The target was a cold-shock DNA-binding domain protein from Anaerococcus: MKMEGKVKFFDNKKGFGFIESESGDYFFHYSEIISDKVYKTIENGARVEFDVKDFGRGDTAFNVKKRS

The starting binder was an antibody Fv: VH: EVQLVESGGGLVKPGGSLRLSCAASGFSVSSSYMHWVRQTPEKRLEWVATISPSSGNTYFPDSVKGRFTISRDNAKNSLYLQMNSLRAEDTAVYYCARDMNSYDFINSYLMHVWGQGTTVTVSS VL: DIVMTQTPLSLSVTPGQPASISCKSSQRLGDDSEQVNLNWYLQKPGQSPQLLIYYTSYPYSGVPDRFSGSGSGTDFTLKISRVEAEDVGVYYCMQGDEYPLTFGGGTKVEIK

The two are predicted to dock like this:
């Protein structure tokens, strides 16, 4: 399920972050960041699209991609 | 909607045992860190057990280590706390709680969903 | 173990007035992290705790704008800009960075 949101923060040392969206807050791991760079990171406040499982039942974001 | 419902509390004598259950709905009990937290009669909150999502690693404070065990049953989508060698100071309301953290190797915890609690009284 | 000390123990507030709750840790939080995992919970009368603020300053989904968190190192604060009747209950801080996970002793907020 494709969702849109904004990164609340991403902790570069621990490799996780949170996204705020209309449907709530989502946790994400750095491995879910879609990037062609060696170091997978994303800035606080970035607008993103992402996937959720089970019709949004989980609070985990997958395939996190920065927009614009 | 994510829900947690605890059960199995009761009155037990010191040295006795109880097994608490936490029925989860709206998510898989194995998809995130899960915790047990107790609230004493003085209204203090005390963390007592954690189980990790994929690996099922378990963690306990020294006050209960060796006496309590935490487990889950994915088929029943339930979390358990086995409490042995109970003491008066174990008297509390016991809550199960879901963490937002779904990754075994991330050491970052916050308990965003809590059940209603089940009461355990340890008294002679 | 990291000890979390809250002040005051209780607070009686006129509706519409601000409130401030302090949480102090026995050692610095966040030394291994860019973000400090200091969380705030509210337990309303007859209810279980609910998450208000996570990682020091981020409101959880659905939490009103009147709640804000701040702090660093050992000193953390929860502020309620205008207390409403529904804000009555016991507020707890918690550190979620290292085992054992530990809570503050609680601050009871009442309306006078």
């Amino acid at each position: 399920m494709k969702m849109e949101g904004k990164v609340k923060f991403f902790d570069n040392k621990k490799g996780f972050g949170f996204i705020e969206s209309e449907s709530g807050d989502y946790f994400f791991h750095y491995s879910e960041i879609i990037s062609d760079k060696v170091y997978k990171t994303i800035e606080n406040g970035a607008r993103v699209e992402f996937d959720v499982k089970d019709f949004g039942r989980g609070d985990t974001a997958f395939n996190v991609k920065k927009r614009s | 909607e994510v829900q947690l419902v605890e059960s199995g509390g009761g009155l037990v004598k010191p040295g006795g045992s109880l097994r608490l259950s936490c029925a989860a709905s709206g998510f898989s009990v194995s998809s995130s860190y899960m915790h047990w937290v107790r609230q004493t009669p003085e209204k203090r909150l005390e963390w007592v057990a954690t189980i990790s999502p994929s690996s099922g690693n378990t963690y306990f404070p020294d006050s209960v280590k060796g006496r309590f065990t935490i487990s889950r049953d994915n088929a029943k989508n339930s979390l358990y706390l086995q409490m042995n060698s109970l003491r008066a100071e174990d008297t509390a309301v016991y809550y199960c709680a879901r963490d937002m953290n779904s990754y075994d190797f991330i050491n970052s915890y916050l308990m965003h969903v809590w059940g209603q609690g089940t009461t355990v009284t340890v008294s002679s | 173990d990291i000890v979390m000390t809250q002040t005051p123990l209780s607070l009686s507030v006129t509706p519409g007035q601000p409130a401030s709750i302090s949480c102090k840790s026995s050692q610095r939080l966040g030394d291994d992290s860019e973000q400090v995992n200091l969380n705030w919970y509210l337990q309303k009368p007859g209810q279980s705790p609910q998450l208000l603020i996570y990682y020091t300053s981020y409101p959880y989904s659905g939490v009103p704008d009147r709640f804000s968190g701040s702090g660093s190192g050992t000193d953390f604060t929860l502020k309620i800009s205008r207390v409403e009747a529904e804000d009555v209950g016991v507020y707890y801080c918690m550190q979620g960075d290292e085992y054992p996970l530990t809570f503050g002793g609680g601050t009871k907020v009442e309306i006078k």

The site centred on a β-sheet face bearing Phe9, Phe16, Phe18, Phe27 and His29, bordered by charged residues including Lys8, Asp11, Lys14, Asp25 and Asp59. The starting Fv covered it mainly with CDR-H3, CDR-L1 and CDR-L2. Binder residues are marked VH or VL and numbered sequentially along each chain; unmarked residues belong to the target. Nothing was measured, and all structures and effects on binding are computed predictions. Each variant was made from the best design so far, called the parent.

The first variant, with arginine in place of VL Tyr60, showed essentially unchanged predicted binding. This CDR-L2 tyrosine only grazed Asp25, and arginine likewise brushed Asp25 and Lys8 without forming a salt bridge. The edit was not kept.

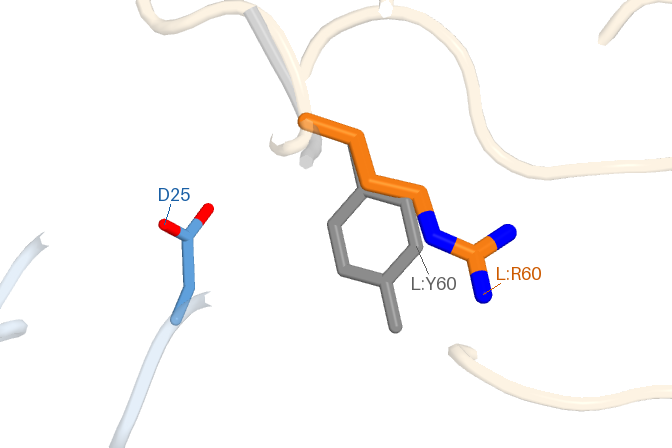
Arginine in place of VL Tyr60 near Asp25, with the old side chain gray, the new one orange and the target blue. Here and below, any dashes link polar atoms that lie close in one sampled model; the text counts only contacts that most of the models share.

With tyrosine in place of VH Met100, predicted binding weakened sharply. The CDR-H3 methionine had rested against Phe18, Asp25 and Tyr26, whereas the variant could not be placed reliably on the target. A rigid ring may not fit where a flexible chain did, and methionine stayed.

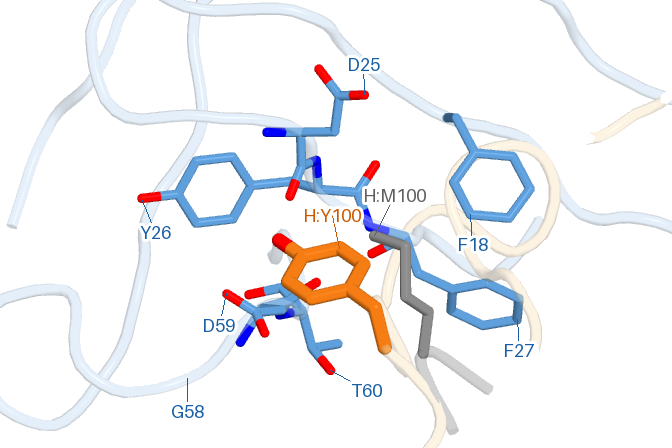
Tyrosine in place of VH Met100, overlaid on the parent's pose beside Phe18, Asp25 and Tyr26.

When aspartate was put in place of VH Asn107, asparagine in place of VL Gln35 and valine in place of VL Thr56, predicted affinity rose. The shorter amide at VL 35, in CDR-L1, stayed against Phe9 and hydrogen-bonded to Asp11 through its side chain, where glutamine had used its backbone. The other two positions made no lasting target contact before or after. The new bond may have helped, but no edit was tested alone. All three passed into the new parent.

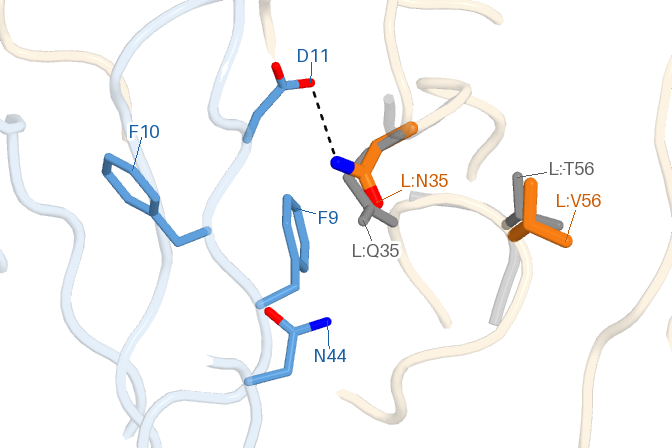
Asparagine in place of VL Gln35 and valine in place of VL Thr56, with Phe9 and Asp11.

If arginine stood in place of VL Pro59, the parent was expected to be roughly matched as a binder. Both residues bonded to Lys8 through the backbone, which probably explains the tolerance. Some contacts elsewhere, including the salt bridge from VL Asp97 to Lys14, were lost at no evident cost. Proline was retained.

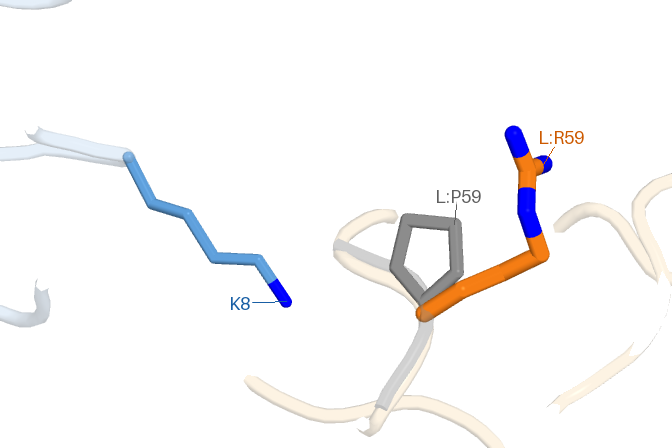
Arginine in place of VL Pro59, beside Lys8.

The variant with tyrosine in place of VH Asn101 showed far poorer predicted binding and was dropped. Asparagine had lain against Phe27, and no dependable binding mode emerged after the edit. Despite the aromatic neighbour, there may be too little room here for another ring.

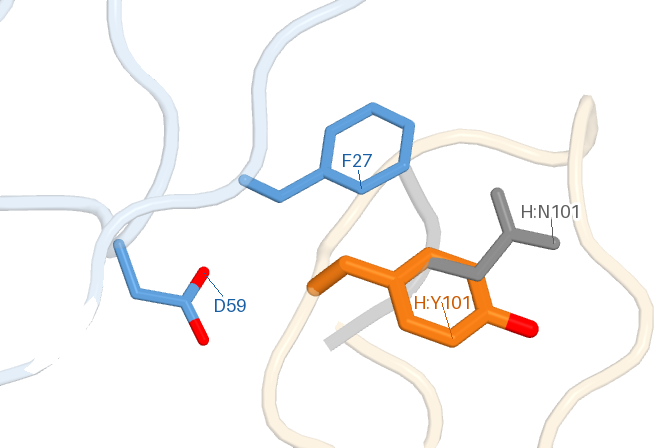
Tyrosine in place of VH Asn101, with Phe27 and Asp59.

With arginine in place of VH Ser31, valine in place of VH Asn101 and tyrosine in place of VH Ser102, modelled binding weakened greatly. In the parent, VH Ser31 had no stable contact, VH Asn101 met Phe27 and VH Ser102 hydrogen-bonded to Thr60. The variant's placement was uncertain. Replacing adjacent small polar residues in CDR-H3 was a plausible cause, though not an isolated one, and the parent stood.

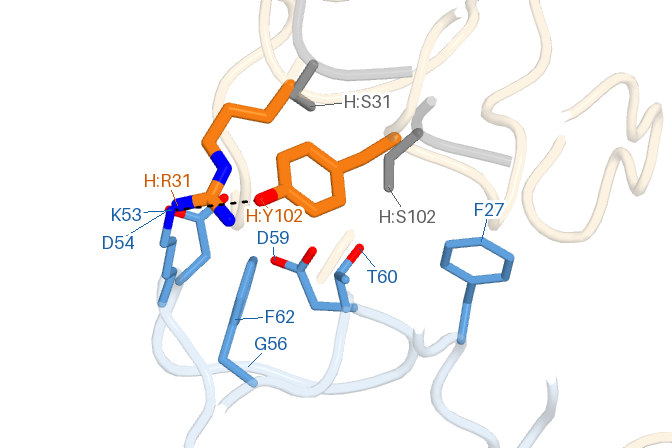
Tyrosine in place of VH Ser102 and arginine in place of VH Ser31, with Phe27, Asp59 and Thr60.

When tyrosine was put in place of VH Arg98, glutamine in place of VL Asp32 and lysine in place of VL Asn35, predicted affinity fell steeply. The original residues had supplied, respectively, a salt bridge to Asp59, a backbone hydrogen bond to Lys13 and a hydrogen bond to Asp11. No trustworthy complex was obtained, perhaps because polar contacts on both chains were disturbed at once. None of the edits was kept.

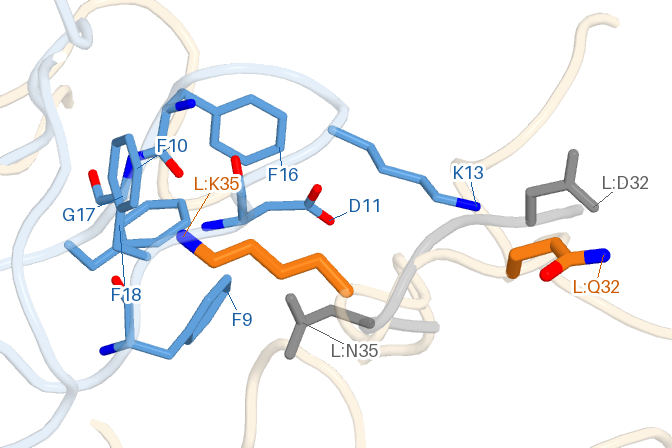
Lysine in place of VL Asn35 and glutamine in place of VL Asp32, overlaid on the parent's pose near Phe9, Asp11 and Lys13.

If asparagine stood in place of VH His112, the parent was expected to be outperformed. Histidine, late in CDR-H3, had simply leaned on Asp59, while asparagine hydrogen-bonded to it, suggesting that the amide offered the carboxylate a better-placed donor. VH Met100 also reached Asp59, and VH Tyr103 traded contact with Thr60 for a hydrogen bond to Glu32. Although the salt bridge to Lys14 was lost, this variant became the parent.

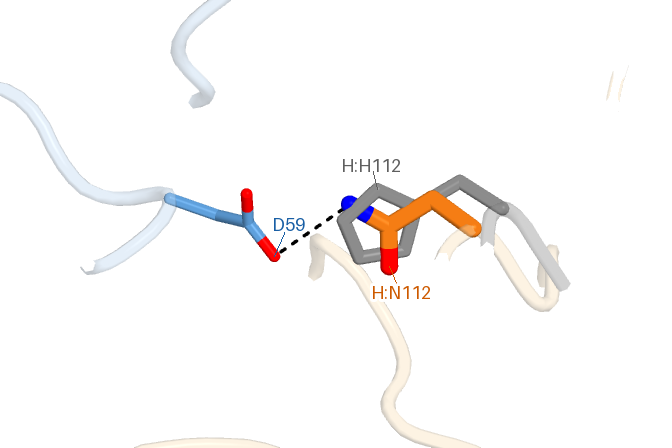
Asparagine in place of VH His112, beside Asp59.

The variant with isoleucine in place of VH Asn101, tryptophan in place of VL Tyr58 and phenylalanine in place of VL Pro59 showed much poorer predicted binding and was discarded. Each new residue kept its predecessor's partners among Phe27, Lys8 and Phe9. Elsewhere, VH Met100 lost Asp59 and VH Ile106 lost His29. Added bulk may have shifted the loops, but the contacts did not fully explain so large a decline.

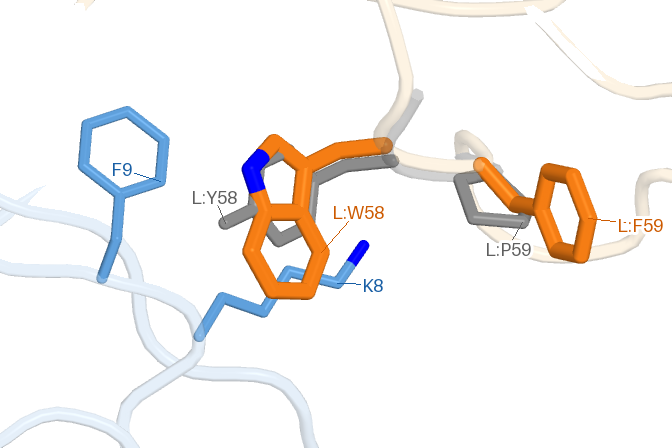
Tryptophan in place of VL Tyr58 and phenylalanine in place of VL Pro59, with Lys8 and Phe9.

With aspartate in place of VH Phe105, predicted binding improved. The parent's phenylalanine had no persistent target contact, whereas aspartate lay against His29 and hydrogen-bonded to it. A carboxylate can accept a bond from the histidine ring, which probably made this CDR-H3 position productive. VL Asn35 also settled against Asp11, and the salt bridge from VL Asp97 to Lys14 returned. The edit was carried forward.

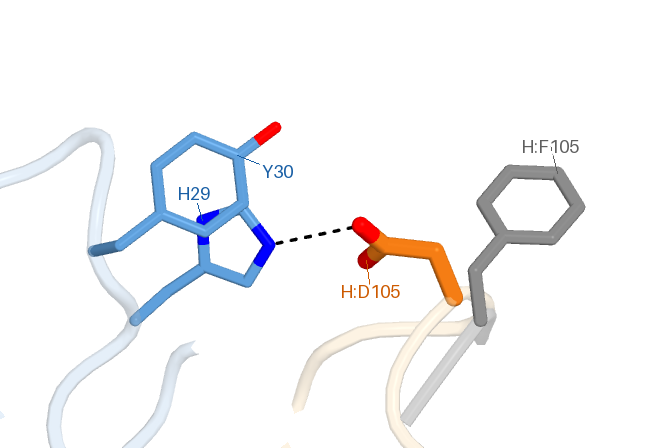
Aspartate in place of VH Phe105, with His29 and Tyr30.

When aspartate was put in place of VH Ser108, computed affinity held about level. Aspartate preserved the contact with Phe16 and added a salt bridge to Lys14. That lysine already had an acidic partner, and the cost of desolvating another charge may have cancelled any benefit. Serine remained.

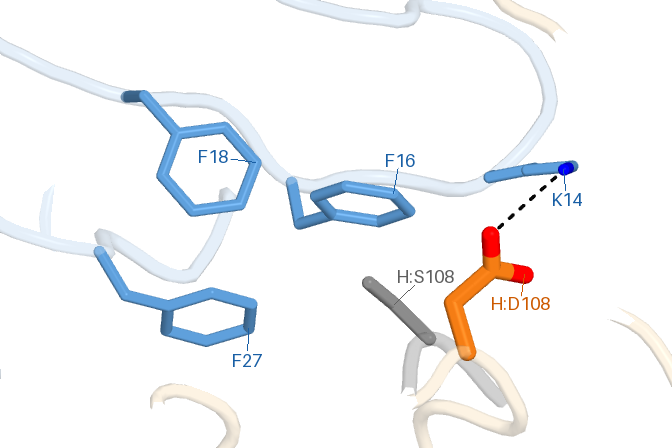
Aspartate in place of VH Ser108, with Lys14 and Phe16.

If tryptophans stood in place of VL Tyr54 and VL Tyr58, and aspartate in place of VL Pro59, the parent was expected to remain the better binder. VL Trp54 still touched Phe18 but lacked tyrosine's hydrogen bonds to Lys8 and Asp25. VL Trp58 kept Lys8 and lost Phe9, while VL Asp59 gave up the backbone bond to Lys8. Any of these losses could have contributed, and the edits were set aside.

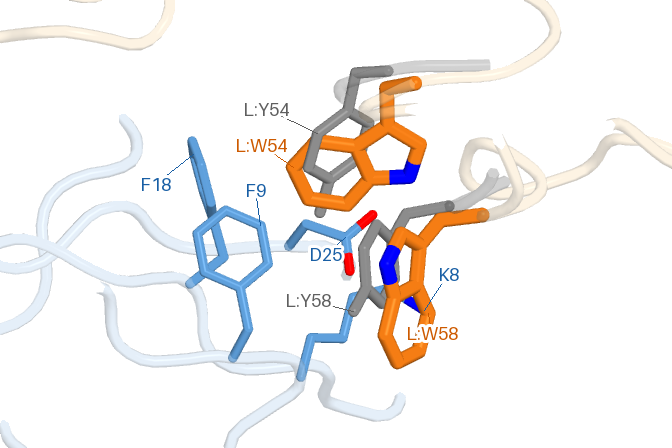
Tryptophans in place of VL Tyr54 and VL Tyr58, with Lys8, Phe9, Phe18 and Asp25.

The variant with glutamate in place of VL Tyr54 showed far poorer predicted binding. This framework tyrosine had combined ring contact on Phe18 with hydrogen bonds to Lys8 and Asp25, and without it the complex was poorly defined. Glutamate removed the ring and probably brought a repelling charge near Asp25. Tyrosine was kept.

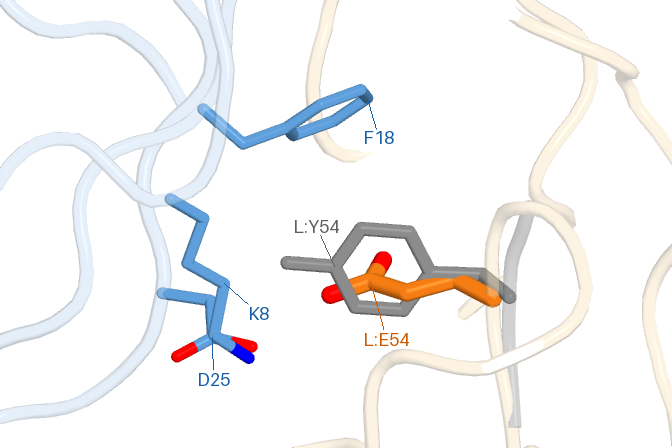
Glutamate in place of VL Tyr54, overlaid on the parent's pose beside Lys8, Phe18 and Asp25.

With tyrosine in place of VL Ser61, predicted binding held roughly steady. Tyrosine retained the contact with Gly24 and the backbone bond to Asp25, reached Ser23 and bonded to the backbone of Glu22. Meanwhile, some VH contacts with Arg57 and Asp59 disappeared, possibly offsetting those gains. The parent was unchanged.

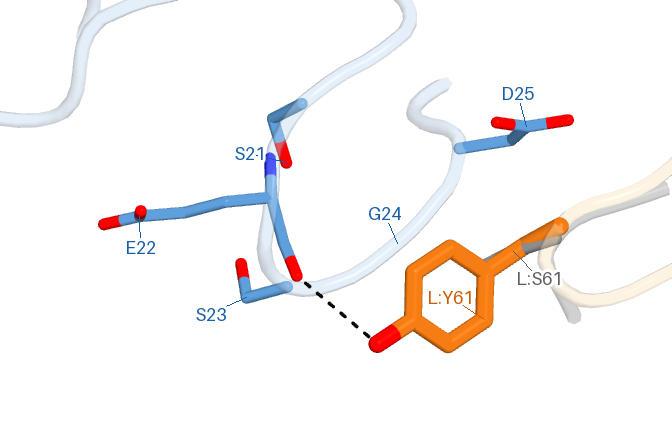
Tyrosine in place of VL Ser61, with Glu22, Ser23, Gly24 and Asp25.

When leucine was put in place of VH Met100, predicted affinity fell. Leucine held Phe18 and Asp59 but no longer reached Asp25 or Tyr26. VH Leu110 also lost Phe18, and VH Val2 and VH Gly26 lost Arg57. Together with the earlier tyrosine edit, this suggested a need for the long, unbranched shape of methionine, which was retained.

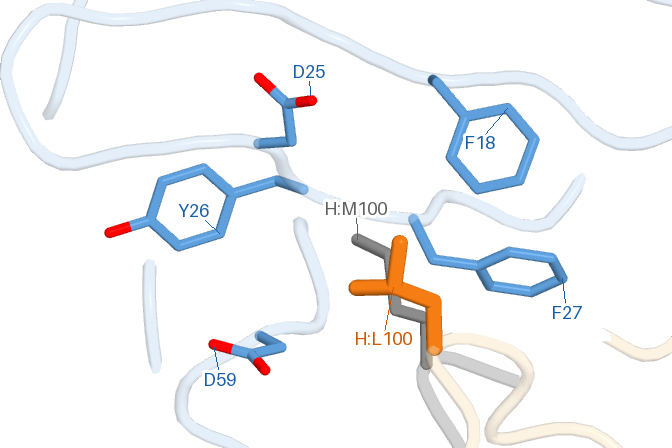
Leucine in place of VH Met100, with Phe18, Asp25, Tyr26 and Asp59.

If asparagine stood in place of VH Tyr103, isoleucine in place of VL Tyr54 and glutamine in place of VL Tyr58, the parent was expected to be the better binder by far. VH Asn103 still met Phe27 and His29 but lost the bond to Glu32. VL Ile54 only skimmed Lys8 and Phe18, and VL Gln58 lost Phe9. New bonds from VL Glu34 to Asn12 came with a like-charge approach to Asp11. The smaller side chains probably covered the sheet less well, and none was adopted.

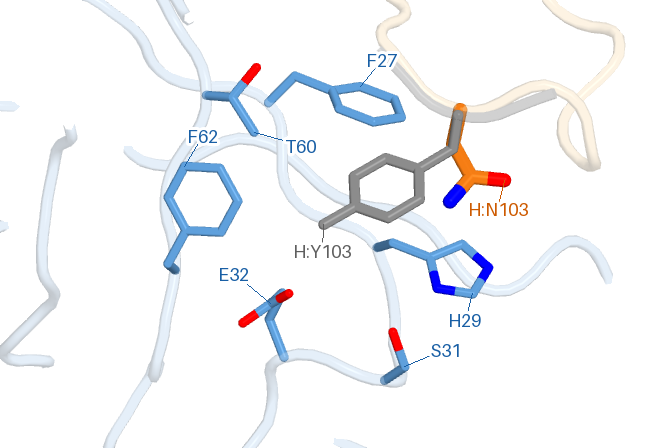
Asparagine in place of VH Tyr103, with Phe27, His29 and Glu32.

The variant with valine in place of VH Gly26, asparagine in place of VH Asp105 and leucine in place of VL Tyr55 showed much poorer modelled binding. Valine touched Arg57 without glycine's backbone bond, and asparagine disengaged from His29. Leucine reached only Phe9, where tyrosine had also spanned Phe16 and Phe18. A new salt bridge from VH Glu1 to Arg57 apparently did not compensate. The edits' separate effects were unresolved, and all were dropped.

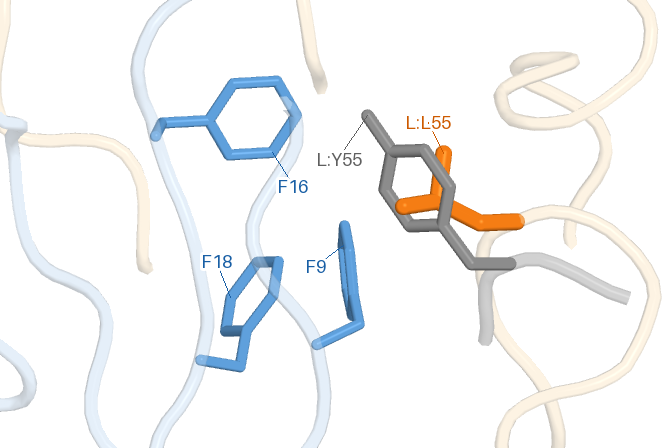
Leucine in place of VL Tyr55, with Phe9, Phe16 and Phe18.

With aspartate in place of VH Ser54, proline in place of VH Ser102 and phenylalanine in place of VH Asp105, predicted binding weakened severely. VH 54 had no consistent target contact in either form. Proline touched Phe27 and Thr60, and phenylalanine touched His29, but the hydrogen bonds to Thr60 and His29 were gone. Contacts around Arg57 also rearranged. Nonpolar contact seemed a poor substitute for those bonds, though the edits could not be judged separately, and the parent stood.

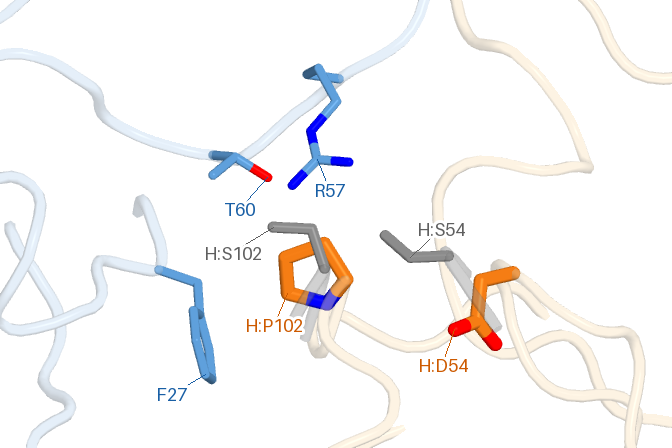
Proline in place of VH Ser102 and aspartate in place of VH Ser54, with Phe27, Arg57 and Thr60.

The best design overall carried VH Asp105, VH Asp107, VH Asn112, VL Asn35 and VL Val56. Its interface was modelled with confidence, and it was predicted to bind far better than the start: VH: EVQLVESGGGLVKPGGSLRLSCAASGFSVSSSYMHWVRQTPEKRLEWVATISPSSGNTYFPDSVKGRFTISRDNAKNSLYLQMNSLRAEDTAVYYCARDMNSYDDIDSYLMNVWGQGTTVTVSS VL: DIVMTQTPLSLSVTPGQPASISCKSSQRLGDDSENVNLNWYLQKPGQSPQLLIYYVSYPYSGVPDRFSGSGSGTDFTLKISRVEAEDVGVYYCMQGDEYPLTFGGGTKVEIK

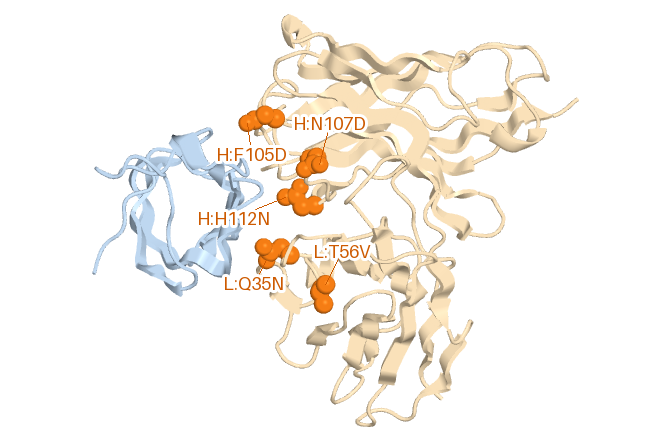
The final complex, with the target pale blue, the binder pale orange and side chains that differ from the start as orange spheres.

The predictions favored a binder that covered the target's aromatic face with closely fitted side chains. These were tyrosine at VL 54, offering both a ring and a hydroxyl, flexible methionine at VH 100 and compact asparagine at VH 101. Tyrosines at VL 55, VL 58 and VH 103 also appeared valuable, although they were edited only in combinations. VH Ile106 and VH Leu110 completed the nonpolar cover but were never varied.

Around that face, the predictions favored short hydrogen-bonding residues: aspartate at VH 105 for His29, asparagine at VH 112 for Asp59 and, less certainly, asparagine at VL 35 for Asp11 and serine at VH 102 for Thr60. The best design also kept the salt bridge from VH Arg98 to Asp59. The predictions argued against a ring or branch at VH 100, bulk at VH 101, an acid at VL 54 and replacing several interface tyrosines together. Added charge at VL 59, VL 60 or VH 108, or a larger ring at VL 61, brought no clear predicted gain.